Antibody variants against a SHOCT domain-containing protein

The target is a SHOCT domain-containing protein from Lactobacillales, and the sequence used here may be just one domain of it. The binding site lies along helices in its C-terminal half, where charged side chains mix with hydrophobic ones.

Target sequence: MDTPTKQKIIDLRNEGVGYKRIATQLDVSINSVKSFCRSKGLTGNRTNWDAKQALEAAEVTQIKKSEMDYQLSKMMVDYLVSSGVISKREHKAAINRLLKVYEPIIGKLEAEHGK

Starting antibody Fv: VH: EVQLVQSGAEVKKPGESLKISCKGSGYNFTSYYIGWVRQMPGKGLEWMGYISPYKSEARYSEKFKVQVTISADKSISTAYLQWSSLKASDTAMYYCARVNRFPGLVNGFSVWGQGTLVTVSS VL: DIVMTQTPLSLSVTPGQPASISCRSSQSLVNSFGNNLLHWYLQKPGQSPQLLIYEASYDASGVPDRFSGSGSGTDFTLKISRVEAEDVGVYYCMQNLEAPFTFGQGTKVEIK

Modelled complex:
């Protein structure tokens, strides 16, 4: 491996990128990446970049799913009151129940992982 | 019972520093943002900024960005608003409020502190 | 910044009569779900603000039925069907669609 490629491996490992992704990104064998990282002491990084990205994506997906579930439920309750199936009092109670269920779930996720 | 309890009134001189506090109880403090609102004497409400106590990340209205620092200590469920050098124009009532913010459900500022009056005069 | 404009700025009402407060935003307050991110607060004399209406039309917990909110997009209204003595104070609209979050100037409601 040439010196520019070795430096790119060092930089990517210091950012926590896994060996497989480095090998793919730099078009080199995974065994060459592993061997070089072992020789430089760049091993044992348990903050796997791919696992971090997957965890972050799953958390964002959970936020979006919970938001969608809340919004669909709210739209249905709004439709029921507008169509006369439920009273305004029943609508207020139903909306308050939806808030009690979803606010802690979505609020926590947003506070921890949102902007 | 969800509560936000603020530190007591302050009388200060221009140029002095100040840190006021907002302590949350009765809920999971790190699961909600804390916002700060200013009300100058005889005036309306102004949003100053908010903080995620979990991340210790604050966002500011541009008007207040260089004038104040918003911080939090999640170990004691407390948010802070502080000035490094007070001006007479900082005389106001300051409220903290719990912000129920997430995309798709935003119910505004549902729980407010009692306010902290800050008086800055020579 | 989204500018919030309230009218009237002051309102004097005979007890038992209705009151109506208008709030207009400089741009639409509708988010991607179709929700209007416009909220109404009451600040009674000597008190902290309290939430009355959220998302233009939903009553906050414990708010009397005589309060109602309506409107969408840029034009919103708070109505009090029969004003009572305990309803005196300053009413604010507020948007939190975009930072900086902004309040209207306030509408002072008094009993005459």
């Amino acid at each position: 491996m040439d010196t520019p490629t070795k430096q790119k491996i060092i930089d990517l490992r210091n950012e926590g990128v896994g060996y497989k992704r480095i090998a793919t990104q730099l078009d080199v064998s995974i065994n060459s990446v592993k061997s070089f990282c072992r020789s430089k002491g760049l091993t044992g990084n348990r903050t796997n970049w791919d696992a971090k990205q997957a965890l972050e994506a799953a958390e964002v997906t959970q936020i979006k799913k919970s938001e969608m579930d809340y919004q669909l439920s709210k739209m249905m309750v709004d439709y029921l009151v507008s169509s006369g199936v439920i009273s305004k009092r029943e609508h207020k109670a139903a909306i308050n129940r939806l808030l009690k269920v979803y606010e802690p779930i979505i609020g926590k996720l947003e506070a921890e992982h949102g902007k | 019972e969800v509560q936000l309890v603020q530190s007591g009134a302050e009388v200060k001189k221009p140029g002095e520093s100040l840190k006021i506090s907002c302590k949350g109880s009765g809920y999971n403090f790190t699961s909600y943002y804390i916002g700060w609102v200013r009300q100058m004497p005889g005036k309306g409400l102004e949003w100053m900024g908010y903080i995620s106590p979990y991340k210790s990340e604050a966002r500011y209205s541009e008007k207040f960005k260089v004038q104040v620092t918003i911080s939090a200590d999640k170990s004691i469920s407390t948010a802070y608003l502080q000035w490094s050098s007070l001006k007479a124009s900082d005389t106001a009532m300051y409220y903290c409020a719990r912000v129920n913010r997430f995309p798709g459900l935003v119910n505004g500022f549902s729980v407010w502190g009692q306010g902290t009056l800050v008086t800055v005069s020579s | 910044d989204i500018v919030m404009t309230q009218t009237p700025l002051s309102l004097s009402v005979t007890p038992g009569q209705p009151a109506s407060i208008s709030c207009r935003s400089s741009q639409s307050l509708v988010n991607s779900f179709g929700n209007n991110l416009l909220h109404w607060y009451l600040q009674k004399p000597g008190q902290s603000p309290q939430l009355l209406i959220y998302e233009a039309s939903y009553d906050a917990s414990g708010v009397p039925d005589r309060f109602s909110g309506s409107g969408s997009g840029t034009d919103f209204t708070l109505k009090i069907s029969r004003v009572e003595a305990e309803d005196v104070g300053v009413y604010y609209c507020m948007q939190n669609l975009e930072a900086p979050f902004t309040f209207g100037q306030g509408t002072k409601v008094e009993i005459k």

All structures and outcomes here are computed, so they are a model's predictions of binding and not measurements. Numbering runs sequentially along each chain shown. Antibody residues are marked heavy-chain or light-chain, and all others belong to the target. Each mutant is made from and compared with the template, meaning the best design so far.

What happens with light-chain Y58→F, in CDR-L2? The replacement is predicted to be damaging. The tyrosine rests against target K74, H91 and I95 and hydrogen bonds to D78. Phenylalanine keeps the ring but lacks the hydroxyl, and the mutant cannot be placed reliably on the target. This suggests that the bond to the acidic D78 matters.

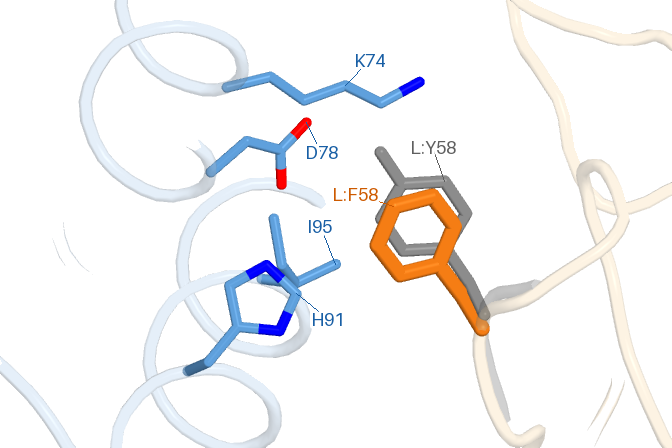
Light-chain Y58→F laid onto the template's pose, with the old side chain gray, the new one orange and target K74, D78, H91 and I95 blue. Dashes in these pictures mark polar contacts in a single prediction; only those that persist from model to model count as bonds in the text.

How does heavy-chain G104→N fare in CDR-H3? It is predicted to be tolerated, with no real change. The glycine only brushes target Y70 and Q71, whereas asparagine hydrogen bonds to E67, lies against Q71 and bonds to it through the backbone. Other contacts shift, and heavy-chain Y33 loses its hold on target E110 and A111. Gains and losses may cancel, and the template keeps glycine.

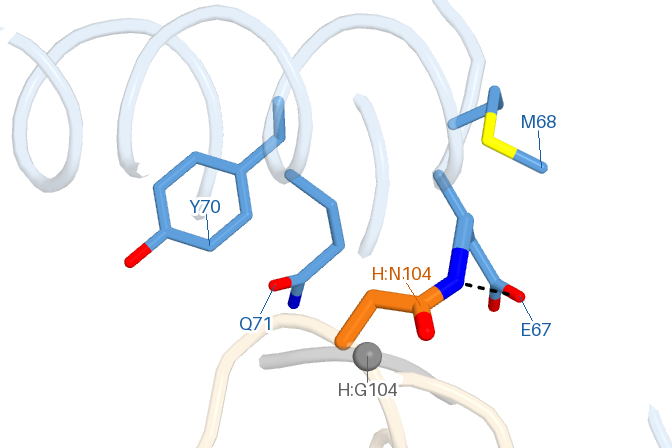
Heavy-chain G104→N with target E67, M68, Y70 and Q71.

What does the larger ring of light-chain Y58→W do? The prediction is that it is damaging. No dependable bound structure emerges to compare with the tyrosine's contacts. Tryptophan can donate a hydrogen bond, but from a different position on a bulkier ring, so it probably cannot both reach target D78 and fit against H91 and I95.

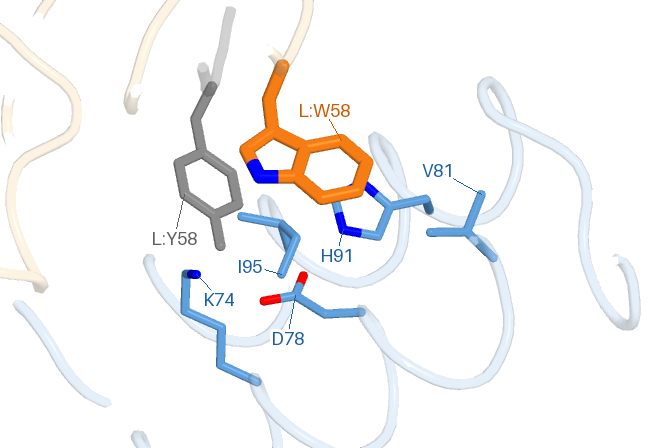
Light-chain Y58→W with target K74, D78, V81, H91 and I95.

What follows from heavy-chain Y32→H, in CDR-H1? This mutant is predicted to be tolerated, about level with the template, and is not carried forward. Tyrosine leans on target E103, while the smaller histidine only grazes E103 and A111. Heavy-chain R98 gains a salt bridge to E103, which may make up for the looser packing.

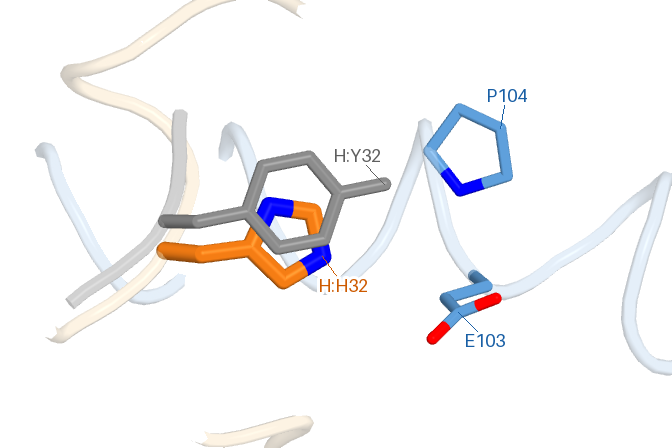
Heavy-chain Y32→H with target E103 and P104.

How does CDR-H2 respond to heavy-chain S52→W? The change is predicted to be damaging. The small serine hydrogen bonds to the backbone of target A111, and with tryptophan the complex cannot be modelled with confidence. A position so near the target's main chain may have no room for a large ring.

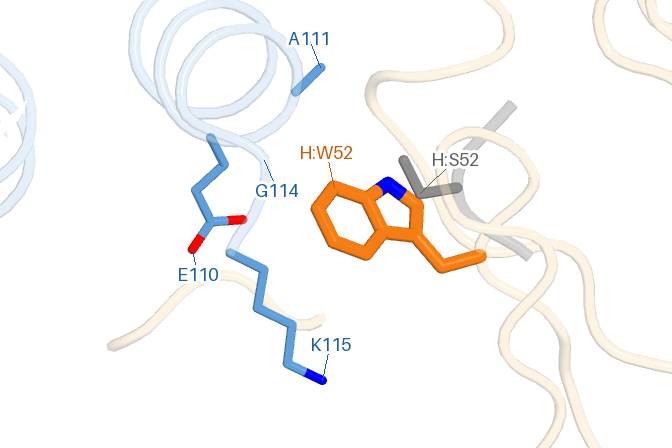
Heavy-chain S52→W with target E110, A111, G114 and K115.

What if light-chain E55→K and Y58→Q are made together in CDR-L2? The pair is predicted to be damaging. In the template, the glutamate forms a salt bridge with target K74, and the tyrosine touches that same lysine while bonding to D78. The mutant has no reliable placement. Charge repulsion and loss of the ring are both plausible causes, but their effects cannot be separated here.

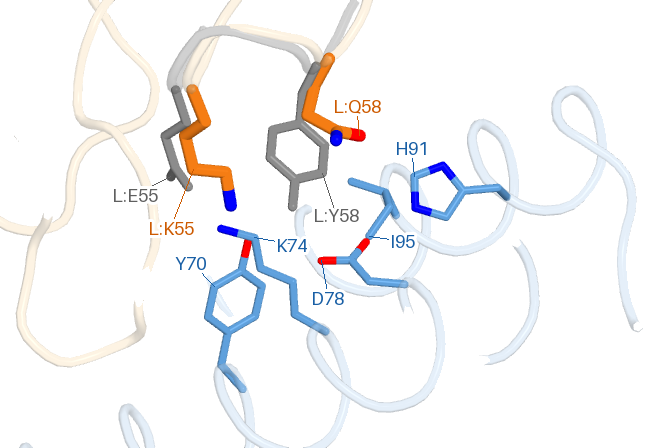
Light-chain E55→K and Y58→Q laid onto the template's pose, with target Y70, K74, D78, H91 and I95.

What comes of pairing light-chain F33→Y, in CDR-L1, with light-chain D59→E, in CDR-L2? Together they are predicted to be advantageous, and this mutant becomes the template. Phenylalanine lies against target E67 and Q71; tyrosine keeps the Q71 contact and, having a hydroxyl, hydrogen bonds to E67. The glutamate preserves the aspartate's salt bridge with target K92 and adds a backbone hydrogen bond to N96.

The heavy chain shifts too. Heavy-chain R98 pairs with target E103 and heavy-chain N107 meets L99, while heavy-chain Y33 and S52 lose their bonds to the target's backbone. Neither replacement can be credited alone.

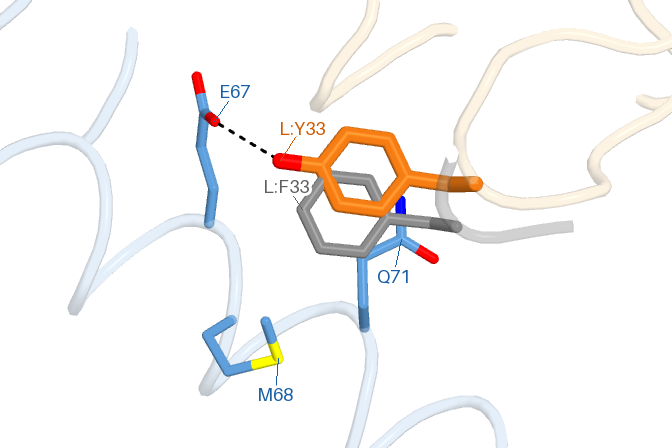
Light-chain F33→Y with target E67, M68 and Q71.

What is the effect of an acid in CDR-H1, through heavy-chain S31→D? It is predicted to be damaging. In this template the serine makes only faint contact with target G107, K108 and A111. Aspartate settles against K108 but also brings its negative charge close to E112, and that repulsion probably outweighs the added contact.

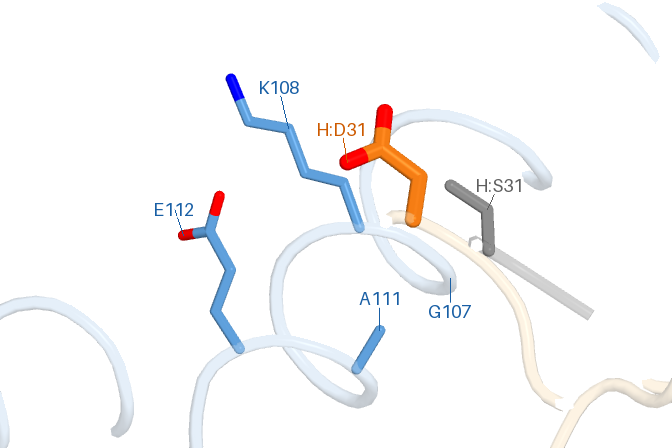
Heavy-chain S31→D with target G107, K108, A111 and E112.

How does light-chain Y58→F behave in the current template? Here it is predicted to be severely damaging. The tyrosine sits against target K74, D78, H91 and I95, still hydrogen bonded to D78, and removing its hydroxyl again leaves no trustworthy complex. The contacts gained elsewhere apparently cannot stand in for it.

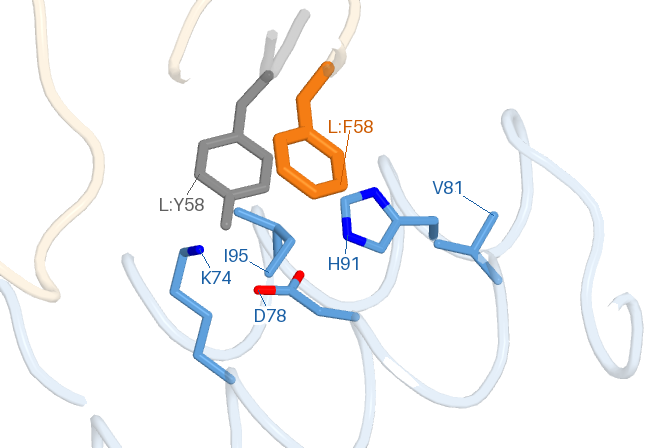
Light-chain Y58→F with target K74, D78, V81, H91 and I95.

And if heavy-chain N107→R, in CDR-H3, accompanies light-chain Y58→F? The combination is also predicted to be severely damaging. The asparagine contacts target L99 and hydrogen bonds to E103. Arginine could in principle pair with that acid, but the mutant's placement is too uncertain to tell. Since the light-chain replacement is very costly alone, this shows only that arginine does not rescue it.

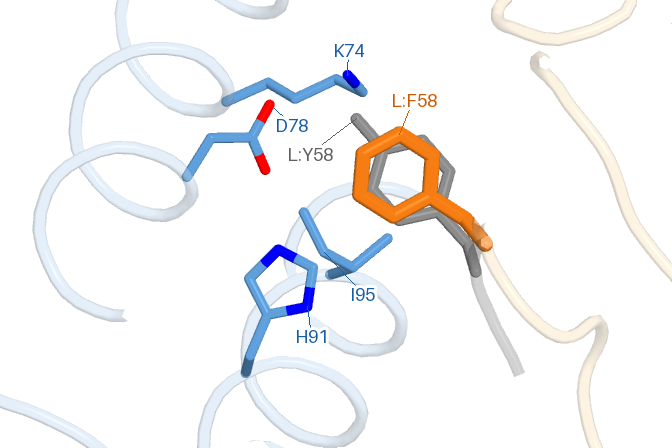
Light-chain Y58→F in the double mutant, with target K74, D78, H91 and I95.

What does heavy-chain K55→T do in CDR-H2? Threonine is predicted to be damaging. The long lysine reaches the backbone of target G114, near the end of the chain, and hydrogen bonds to it. Threonine merely skims A111, E112 and G114, and seems too short to make that bond.

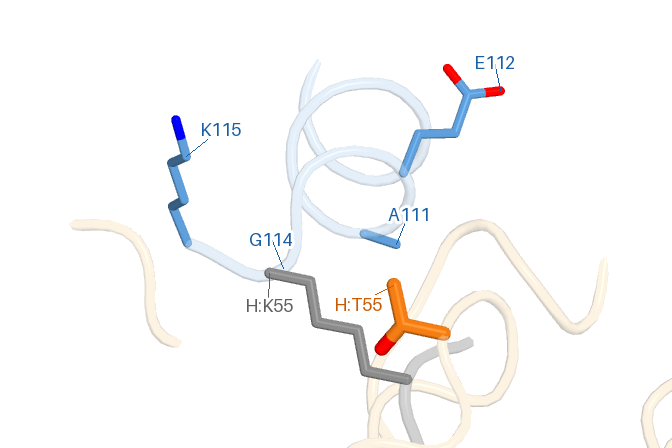
Heavy-chain K55→T with target A111, E112, G114 and K115.

What happens when light-chain E55→D shortens the side chain but keeps its charge? The shorter acid is predicted to be damaging. Glutamate forms the salt bridge to target K74, while the aspartate mutant finds no convincing bound arrangement. Negative charge alone appears insufficient, and the extra methylene may be needed to reach the lysine.

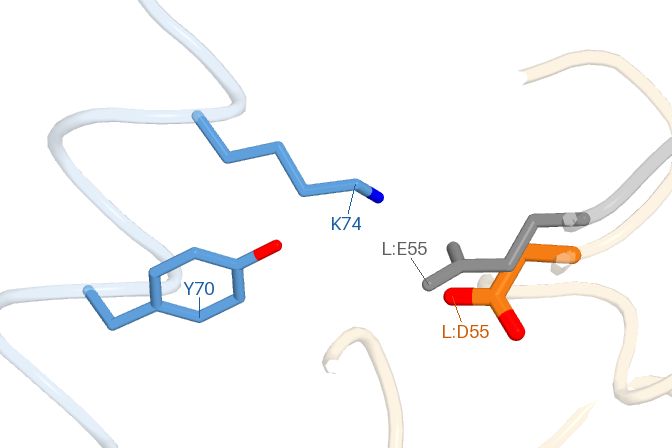
Light-chain E55→D with target Y70 and K74.

How do light-chain Y33→R and E55→T fare together? They are predicted to be strongly damaging. The mutant gives up both the tyrosine that engages target E67 and Q71 and the glutamate that pairs with K74, and its own contacts cannot be assigned reliably. Losing the salt bridge would fit the other results at light-chain position 55, though the arginine may contribute.

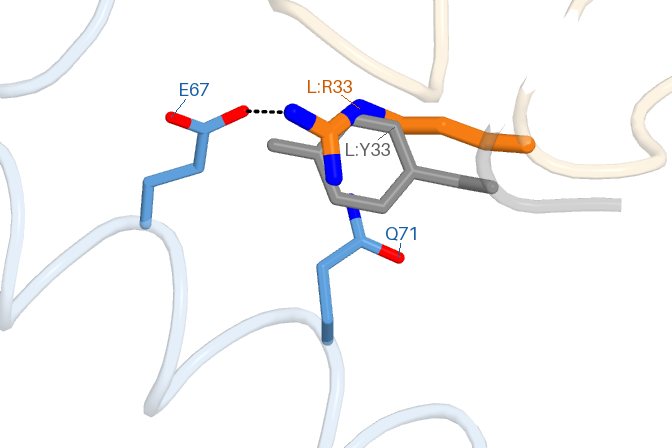
Light-chain Y33→R with target E67 and Q71.

What about heavy-chain N100→V, in CDR-H3? Valine is predicted to be advantageous and joins the template. Asparagine hardly reaches target E103 in the preceding template, whereas valine sits against it. Heavy-chain S31 gains a main-chain hydrogen bond with target K108, and heavy-chain Y33 and S52 regain contact with A111 as heavy-chain Y54 loses it. A compact nonpolar group may suit the carbon stem of E103, leaving its charged tip to other partners.

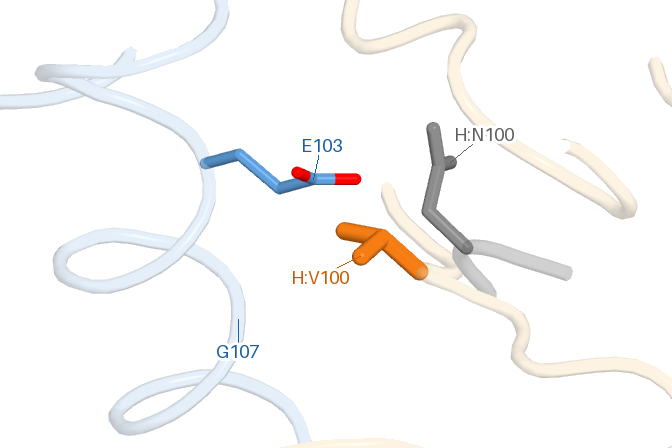
Heavy-chain N100→V with target E103 and G107.

What does heavy-chain R98→H change at the base of CDR-H3? The result is predicted to be damaging. Arginine forms a salt bridge with target E103, while histidine, shorter and mostly uncharged, makes no lasting contact with the target. Heavy-chain N107 also loses its hydrogen bond to E103. A salt bridge gained between heavy-chain R101 and target E110 apparently does not compensate.

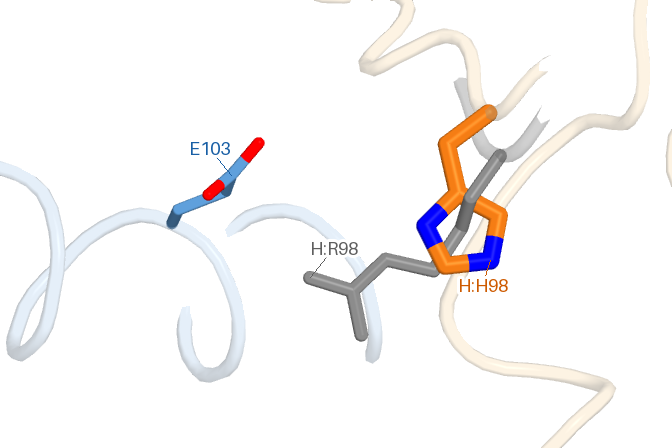
Heavy-chain R98→H with target E103.

How does an aromatic ring fare in CDR-H1, with heavy-chain S31→Y? This replacement is predicted to be advantageous and is carried forward. Serine touches target K108 and shares a main-chain hydrogen bond with it; tyrosine instead lies along P104, G107 and K108. Heavy-chain Y54 returns to target A111 as heavy-chain Y33 and S52 let go. Because G107 has no side chain, it may leave a shallow surface that a neutral ring can cover without the repulsion suspected for aspartate.

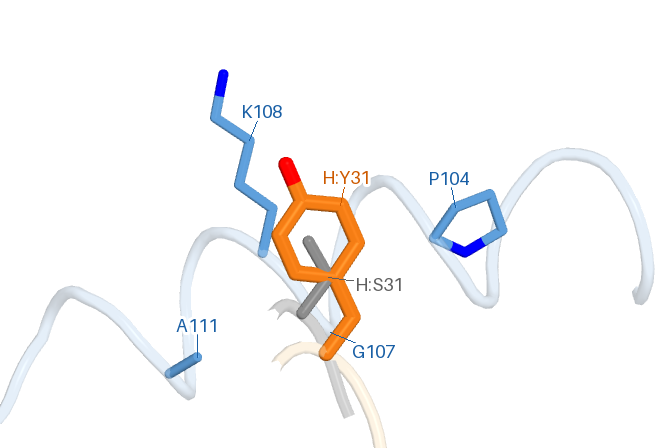
Heavy-chain S31→Y with target P104, G107, K108 and A111.

What results from heavy-chain P103→S, in CDR-H3? Serine is predicted to be tolerated, making little difference, and the template keeps proline. The proline has only glancing contact with target E67 and E110, and serine with E67 alone. Neither seems to contribute much to the interface.

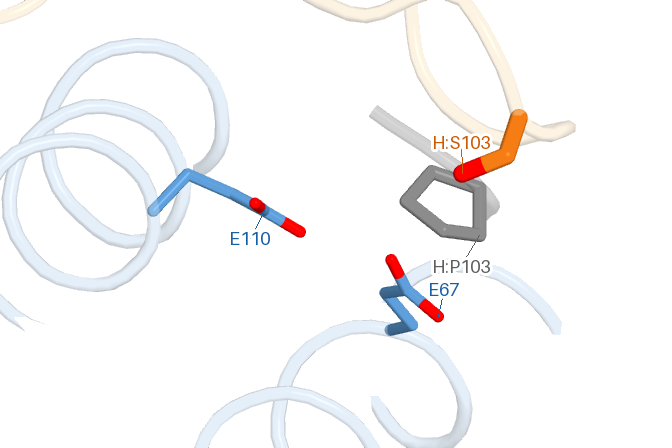
Heavy-chain P103→S with target E67 and E110.

The best design overall carries light-chain F33→Y and D59→E together with heavy-chain N100→V and S31→Y. Its predicted binding ranks far above that of the starting design, and its interface is modelled with confidence.

Final sequence: VH: EVQLVQSGAEVKKPGESLKISCKGSGYNFTYYYIGWVRQMPGKGLEWMGYISPYKSEARYSEKFKVQVTISADKSISTAYLQWSSLKASDTAMYYCARVVRFPGLVNGFSVWGQGTLVTVSS VL: DIVMTQTPLSLSVTPGQPASISCRSSQSLVNSYGNNLLHWYLQKPGQSPQLLIYEASYEASGVPDRFSGSGSGTDFTLKISRVEAEDVGVYYCMQNLEAPFTFGQGTKVEIK

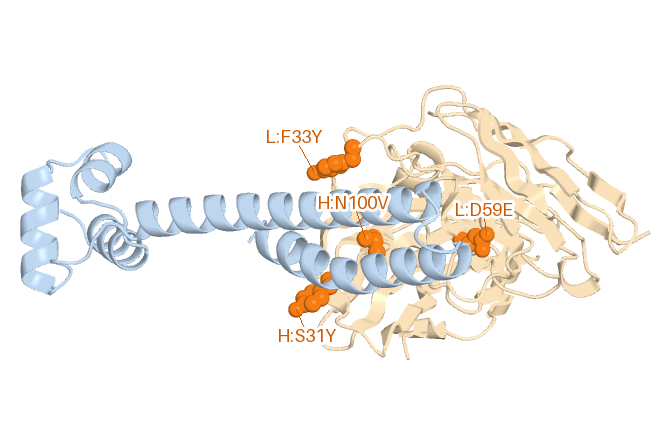
The whole final complex, with the target pale blue, the antibody pale orange and the side chains that differ from the start as orange spheres.

For this target, the predictions favor closely matched polar contacts from the light chain. The clearest are a tyrosine at light-chain position 58, which bonds to target D78 while resting on H91 and I95, and a glutamate at light-chain position 55, long enough to reach K74. Light-chain Y33 and E59 are favored as a pair, facing target E67 and K92 respectively.

From the heavy chain, the predictions favor surrounding target E103, with charge from heavy-chain R98, a hydrogen bond from heavy-chain N107 and compact nonpolar contact from heavy-chain V100. They also favor a tyrosine at heavy-chain position 31, over target P104, G107 and K108. Heavy-chain F102 and L105 between them cover a hydrophobic patch that includes target Y70, L99 and I106, though no mutant tests them.

The predictions argue against removing the hydroxyl or enlarging the ring of light-chain Y58, and against shortening or giving up the acid of light-chain E55. They likewise disfavor an acid at heavy-chain position 31, a bulky ring in place of heavy-chain S52, and shorter, largely neutral substitutes for heavy-chain K55 and R98. Heavy-chain Y32, P103 and G104 accept the replacements tried, with no predicted gain.